Researcher: The target is a helix-turn-helix protein from Alcaligenaceae: MREPFDFSGLRAKQEWLILYMGWRPGQKYPDGSPWPQPSKPTVRKLIERGLMEAVEVKQNSGRFLLTVTEYRVPLHVHAAFCLTCGPDEDGATHA

The starting binder is an 85-residue minibinder: MMRRYFEQYRNGQLSLEQLVALLQREARRYRRRVRRDGSLSRREKRRGERRFFIASRMLEALRKEPNPSLELVEMVVRVLVQDMQ

Co-folded model of the target and the binder:
């Protein structure tokens, strides 16, 4: 049995992470604008609540094998957010 | 139509991969309807593109989900119906 997710008190950037199912280096919003890496305070609350995971991924940078961080929102968290909080898409500043 | 595809999946008439392909096709049809509709505001067009982007991300994630529960699959379909119908 899954516990209810706590979506209360989230800032807009946190809701975008859930809505768009996470973030990875080089990610852009749907309108093509750059999406910079989320700040530590932004991601910490989501991770502490179990809404998002930090995953280390190896990336080839031409001369080095680098470890980069991706943030991934589990599918059931995303779906629960969409069904319980509803689409607030008209209020969002990003496409 | 998406709920009918879910019922077929639930009844064993569709594999998960087949369901995802059909749902992705419906998402593409939705995007075409939005793009072709000259009466939509700029905001409404952006909303449609955002909904298509999210649908594609959900379906990619569902395809990768190992042995997803019927509850999870149904939740995904409900989001798509809410957004695109």
């Amino acid at each position: 049995m899954r516990e209810p997710f706590d979506f209360s008190g989230l800032r807009a950037k946190q809701e975008w992470l859930i809505l768009y199912m996470g973030w990875r280096p080089g990610q852009k919003y749907p309108d093509g604008s750059p999406w910079p890496q989320p700040s530590k305070p932004t991601v910490r609350k989501l991770i502490e609540r179990g809404l998002m995971e930090a995953v280390e991924v190896k990336q080839n940078s031409g001369r080095f094998l680098l470890t980069v961080t991706e943030y991934r929102v589990p599918l059931h968290v995303h779906a629960a957010f969409c069904l319980t909080c509803g689409p607030d898409e008209d209020g969002a500043t990003h496409a | 139509m998406m709920r009918r595809y879910f019922e077929q999946y639930r009844n064993g008439q569709l594999s998960l991969e087949q369901l995802v392909a059909l749902l992705q096709r419906e998402a593409r049809r939705y995007r075409r309807r939005v793009r072709r509709d000259g009466s939509l505001s700029r905001r409404e067009k952006r909303r449609g593109e955002r909904r298509f982007f999210i649908a594609s991300r959900m379906l990619e994630a569902l395809r990768k989900e190992p042995n997803p529960s019927l509850e999870l699959v149904e939740m995904v379909v409900r989001v798509l119906v809410q957004d695109m119908q």

Where do they meet?

Modeller: Binder helix 3 lies against target L19, Y20, L75 and H78 and reaches an acidic loop carrying E89 and D90. Binder helix 4 covers the target helix from L75 to L83. Every structure and outcome here is a computational prediction, not a measurement.

Researcher: In binder helix 4, V79 packs against target A79, C82 and L83, and Q82 hydrogen-bonds to the target C82 backbone. Is V79->L/Q82->R a stronger or weaker candidate?

Modeller: Stronger, the predictions say, so it becomes the baseline. Leucine covers the same patch, while arginine keeps the hydrogen bond and reaches target G86 and P87. Either longer side chain may help.

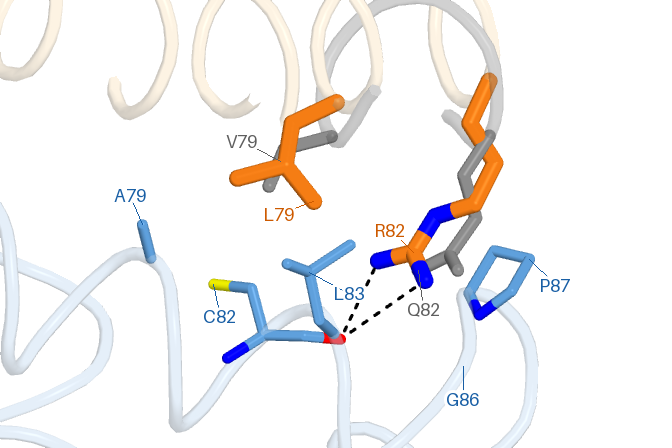
V79->L/Q82->R near target C82, L83 and P87, with old side chains gray, new ones orange and target residues blue. Throughout, dashed lines are the polar contacts of just the one model drawn; only those that persist from model to model count as bonds in the text.

Researcher: In helix 3, binder R51 now has no steady partner, and I54 rests on target L19 and Y20. Your verdict on R51->Y/I54->R?

Modeller: Predicted looser. Arginine keeps isoleucine's contacts without adding a polar bond, and tyrosine only grazes target P87 and D88. Losing a positive charge at 51, near the acidic loop, may hurt.

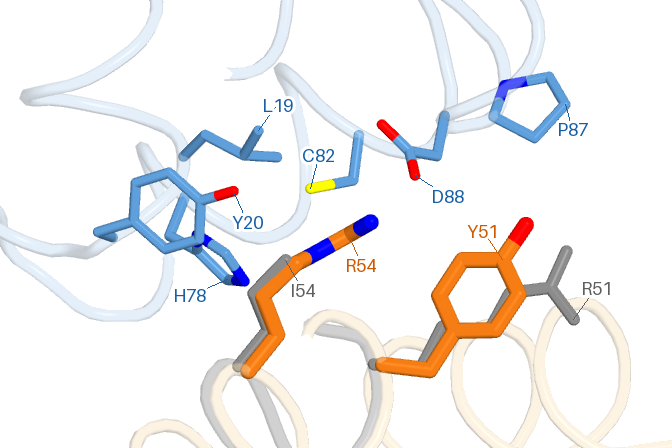
R51->Y/I54->R near target L19, Y20 and D88.

Researcher: Binder I54 and L79 sit as before, M58 touches target M21, L75 and H78, and L62 touches target L75. Does I54->R/M58->R/L62->M/L79->I disrupt association?

Modeller: No, predicted association improves, and all four replacements carry forward. This time R54 hydrogen-bonds to target Y20 and forms a salt bridge with D88, while R58 hydrogen-bonds to target H78. The other two keep their packing. The added polar bonds plausibly help, though no replacement is isolated.

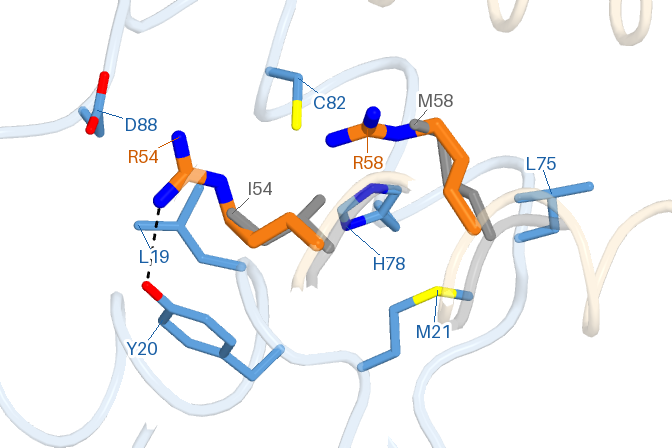
I54->R/M58->R near target Y20, H78 and D88.

Researcher: Binder F53 packs against target Y20 and P30. Binder R57 hydrogen-bonds to the Y20 backbone, close to target R24. Is F53->I/R57->L tighter or looser than the baseline?

Modeller: Tighter in the model, making it the new baseline. Isoleucine retains both contacts, and leucine packs against target Y20. Removing the repulsion between two arginines may outweigh the lost hydrogen bond.

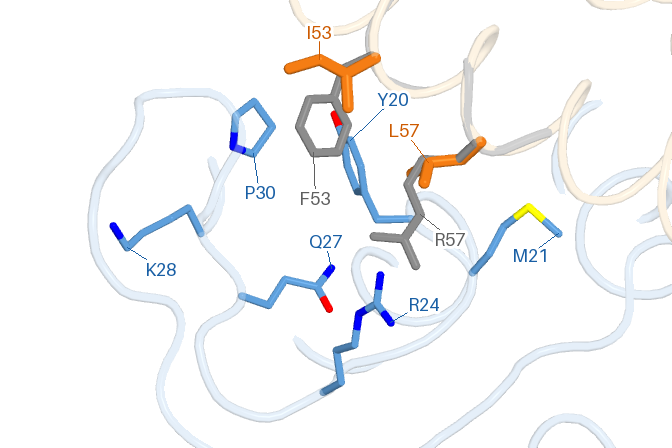
F53->I/R57->L near target Y20, R24 and P30.

Researcher: Binder R51 now pairs with target E89, R54 with Y20 and D88, and R58 with H78, while M62 touches target L75. Would R51->K/R54->L/R58->M/M62->L be a step backward?

Modeller: Yes, predicted binding worsens. Positions 54, 58 and 62 still pack, but lysine finds no steady partner. The three arginines' polar bonds all vanish, which probably explains the decline.

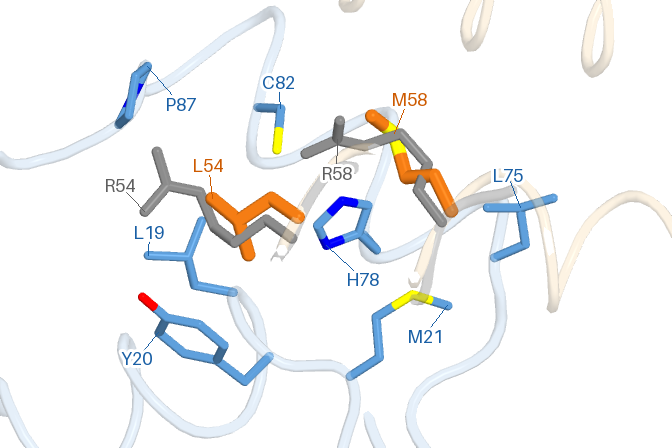
R54->L/R58->M near target L19, Y20 and H78.

Researcher: Binder R58 bonds to target H78, and L72 lies against target L75 and H76. Is R58->Y/L72->K stronger or weaker?

Modeller: Much weaker, by prediction. No reliable bound arrangement emerges, so contacts cannot explain it. A bulky ring at 58 or a charge beside target L75 could be responsible.

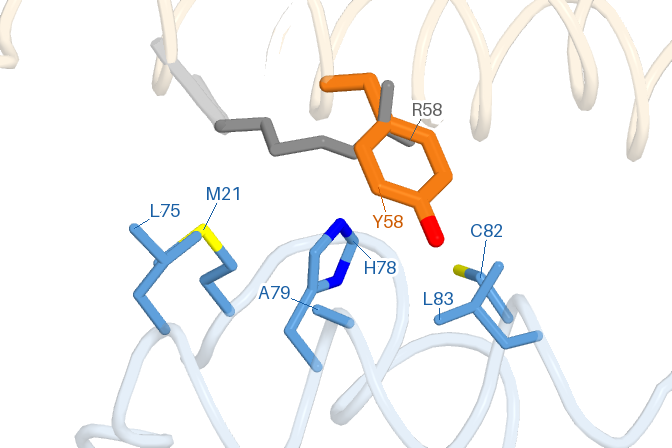
R58->Y near target L75, H78 and C82.

Researcher: Binder R47 engages target E89 and D90, V76 touches L75, R82 holds C82 and P87, and D83 sits near the like-charged E89. Your verdict on R47->H/V76->M/R82->Q/D83->S?

Modeller: Predicted looser. Histidine trades the salt bridge for a hydrogen bond to the target D90 backbone, glutamine loses arginine's contacts, and serine only brushes E89. Methionine gains packing on target H78 and A79, apparently without compensating.

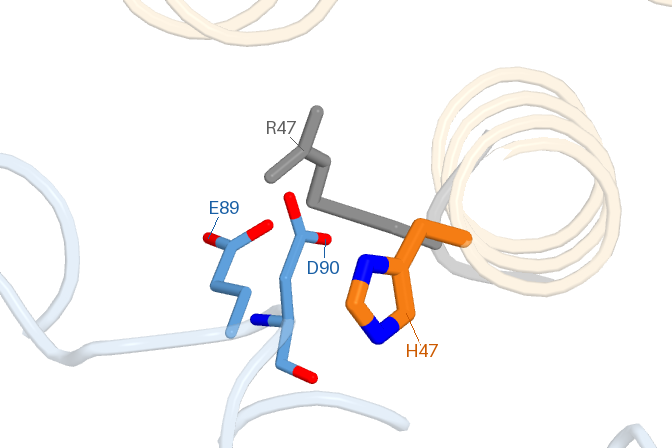
R47->H near target E89 and D90.

Researcher: Binder I79 packs against target A79, C82 and L83, with R82 alongside on target C82 and P87. Does I79->H/R82->H disrupt association?

Modeller: Yes, severely in the model. Binder H82 has no steady contact. Binder H79 keeps the packing and adds a backbone hydrogen bond, but neighbouring M75 and R78 lose contacts. A polar ring may fit this nonpolar patch poorly.

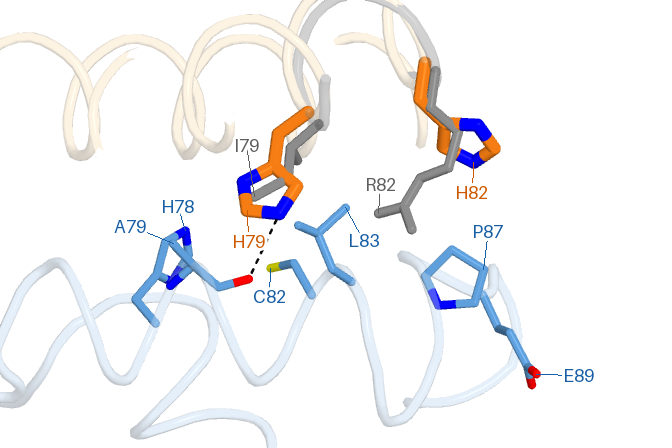
I79->H/R82->H near target A79, C82 and L83.

Researcher: Binder R50 rests on target P30, and R82 on C82 and P87. Is R50->K/R82->M tighter or looser?

Modeller: Neither; predicted affinity roughly matches the baseline, which stays. Lysine keeps the P30 contact, while methionine only skims target C82. The hydrogen bond from position 82 therefore looks dispensable.

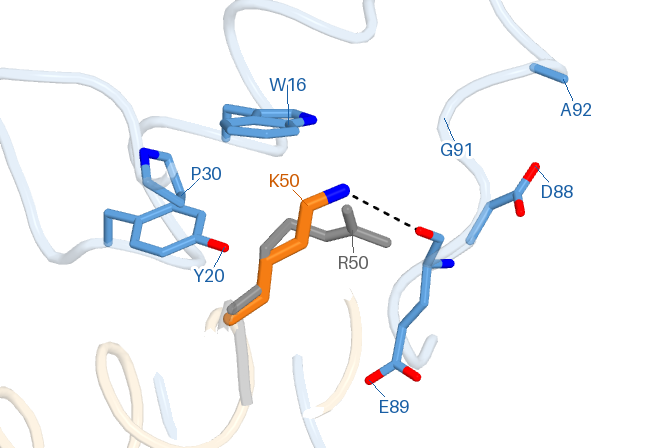
R50->K near target Y20 and P30.

Researcher: Binder R51 and R54 form salt bridges with target E89 and D88, L57 touches Y20, and R82 touches C82 and P87. Would R51->K/R54->L/L57->Q/R82->Q be a step backward?

Modeller: Yes, binding is expected to weaken. Both bridges disappear, the glutamines make only glancing contact, and binder I53 loses target Y20 and P30. Electrostatics and packing probably both suffer.

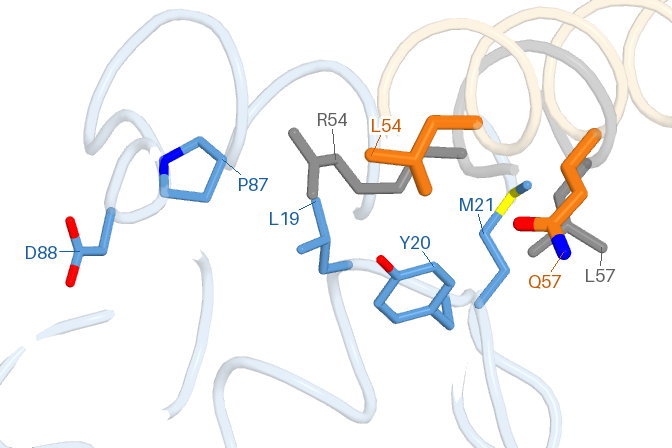
R54->L/L57->Q near target Y20, M21 and D88.

Researcher: Binder R54 spans target L19, Y20 and D88, and I79 covers A79, C82 and L83. Is R54->E/I79->S stronger or weaker?

Modeller: Far weaker, as modelled. Glutamate just grazes target L19 and H78, and serine keeps only L83. An acid probably repels the acidic loop, while serine seems too small and polar for its patch.

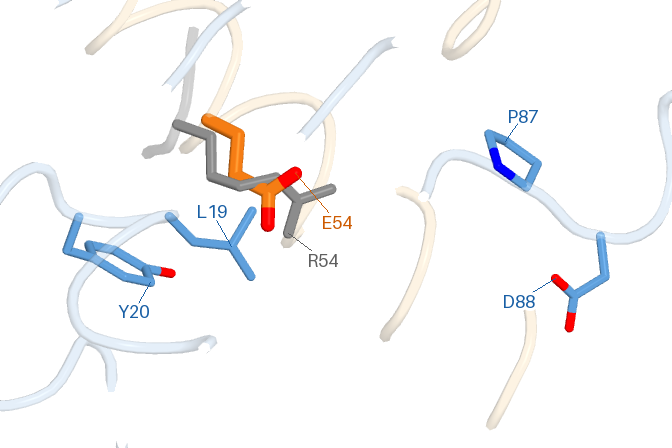
R54->E near target L19, Y20 and D88.

Researcher: Binder L72 touches target L75 and H76, and I79 touches A79, C82 and L83. Your verdict on L72->V/I79->Y?

Modeller: Predicted much looser. Valine loses target H76, tyrosine loses A79, and binder M75 loses target A80. Both replacements are hydrophobic, so shape probably matters along helix 4.

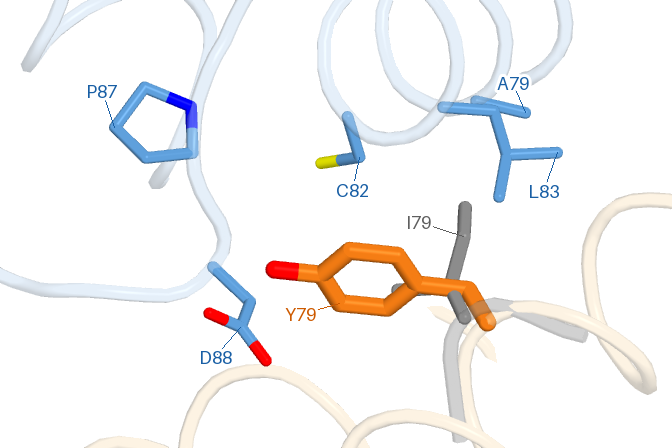
I79->Y near target A79, C82 and L83.

Researcher: Binder R43 only brushes target D90, and D83 sits near E89. Does R43->K/D83->Y disrupt association?

Modeller: No, predicted association is essentially unaffected, and the baseline stays. Lysine makes no steady contact, while tyrosine packs against target P87 and E89. Removing the like charge brings no evident gain, which the contacts don't explain.

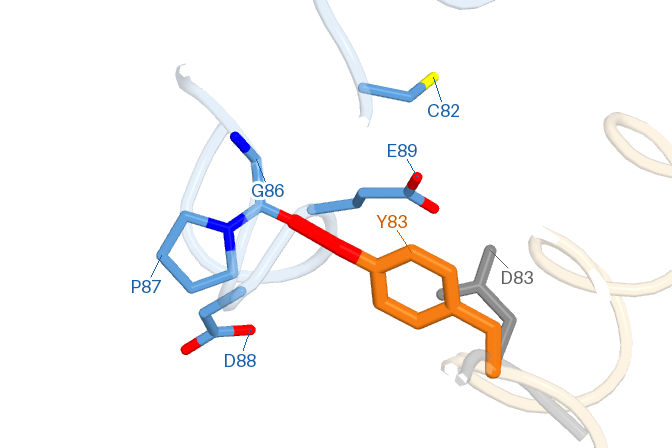
D83->Y near target P87 and E89.

Researcher: Binder L72 rests on target L75 and H76, and D83 still neighbours E89. Is L72->A/D83->M tighter or looser?

Modeller: Far looser in the prediction, with no dependable placement of the binder. Since position 83 tolerates tyrosine, losing leucine's bulk at 72 is the likelier cause.

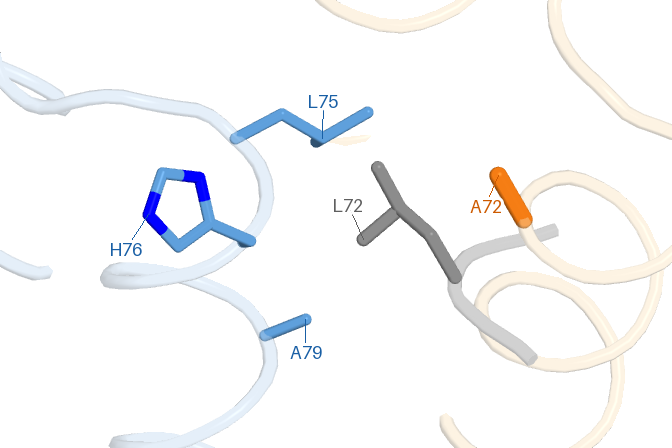
L72->A near target L75 and H76.

Researcher: Binder R47 bonds to target E89 and D90, and L57 packs against Y20. Would R47->M/L57->I be a step backward?

Modeller: No, the prediction is more like standing still, so the baseline holds. Methionine touches target G91, and isoleucine adds M21. Binder R47's and R51's salt bridges both go, so they may be minor or offset by the new packing.

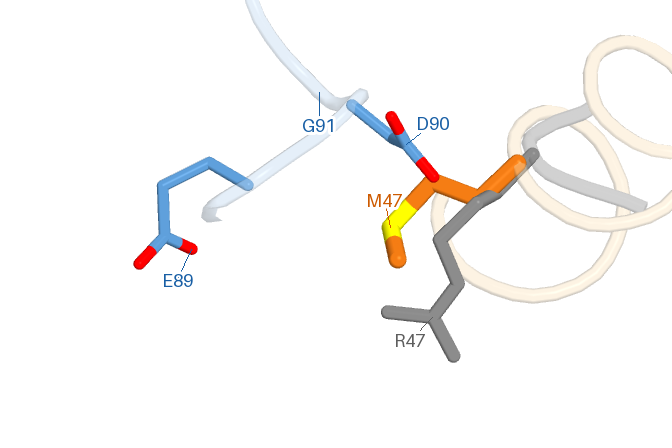
R47->M near target E89, D90 and G91.

Researcher: Binder R43 brushes target D90, R54 bonds to Y20 and D88, A61 touches M21 and L75, and R82 holds C82 and P87. Is R43->H/R54->I/A61->Y/R82->M stronger or weaker?

Modeller: Predicted weaker. Isoleucine packs without polar bonds, and tyrosine loses target L75. Histidine and methionine barely make contact, but positions 43 and 82 tolerate change in other candidates, so 54 and 61 are likelier causes.

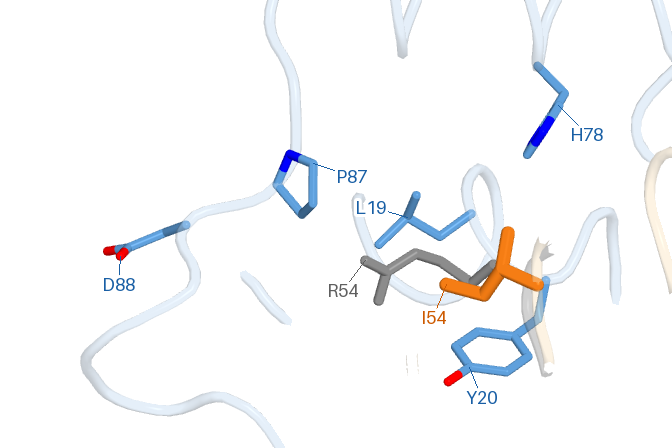
R54->I near target L19, Y20 and D88.

Researcher: Binder R51 pairs with target E89, and R54 with Y20 and D88. Your verdict on R51->N/R54->Y?

Modeller: Much looser, as computed. Asparagine has no steady partner, and tyrosine only packs against target L19 and Y20. Removing both positive charges beside the acidic loop is a plausible cause.

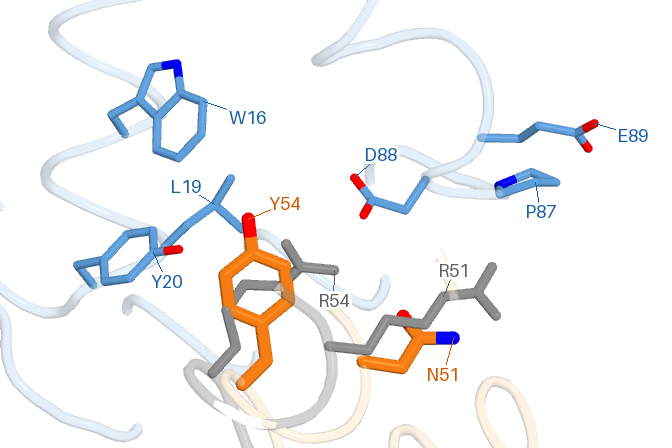
R51->N/R54->Y near target Y20, D88 and E89.

Researcher: Binder R54 bonds to target Y20 and D88, and I79 packs against A79, C82 and L83. Does R54->Q/I79->Y disrupt association?

Modeller: Yes, predicted association suffers badly, and no trustworthy complex forms. Glutamine cannot make the salt bridge and tyrosine may be too bulky, but their effects cannot be separated.

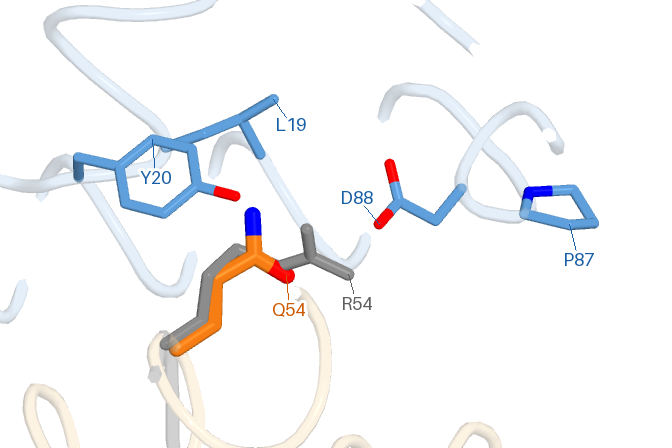
R54->Q near target L19, Y20 and D88.

Researcher: Which design comes out best?

Modeller: The baseline carrying F53->I/I54->R/R57->L/M58->R/L62->M/V79->I/Q82->R. It is predicted to bind far better than the start, with a confidently modelled interface.

Its sequence is: MMRRYFEQYRNGQLSLEQLVALLQREARRYRRRVRRDGSLSRREKRRGERRFIRASLRLEAMRKEPNPSLELVEMVVRILVRDMQ

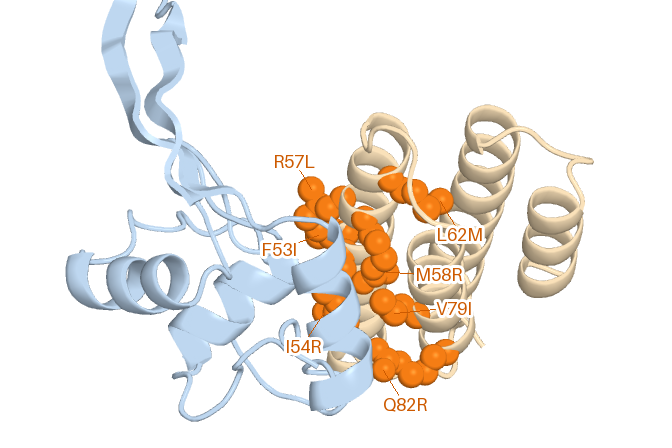
The final complex, with the target pale blue, the binder pale orange and side chains that differ from the start as orange spheres.

Researcher: What does this target want from a binder?

Modeller: The predictions favor nonpolar packing along its L75 to L83 helix, with leucine at binder position 72 and isoleucine or leucine at 79. On binder helix 3, they favor arginine at 54 to reach target Y20 and D88, alongside arginines at 51, facing E89, and 58, facing H78. Aliphatic side chains at 53 and 57 suit target Y20. Binder positions 43, 47, 50, 82 and 83 accept some substitutions.

They argue against shrinking or charging position 72, putting rings or serine at 79, and giving up arginine at 54. Because replacements always come in groups, these preferences are inferred from patterns across candidates.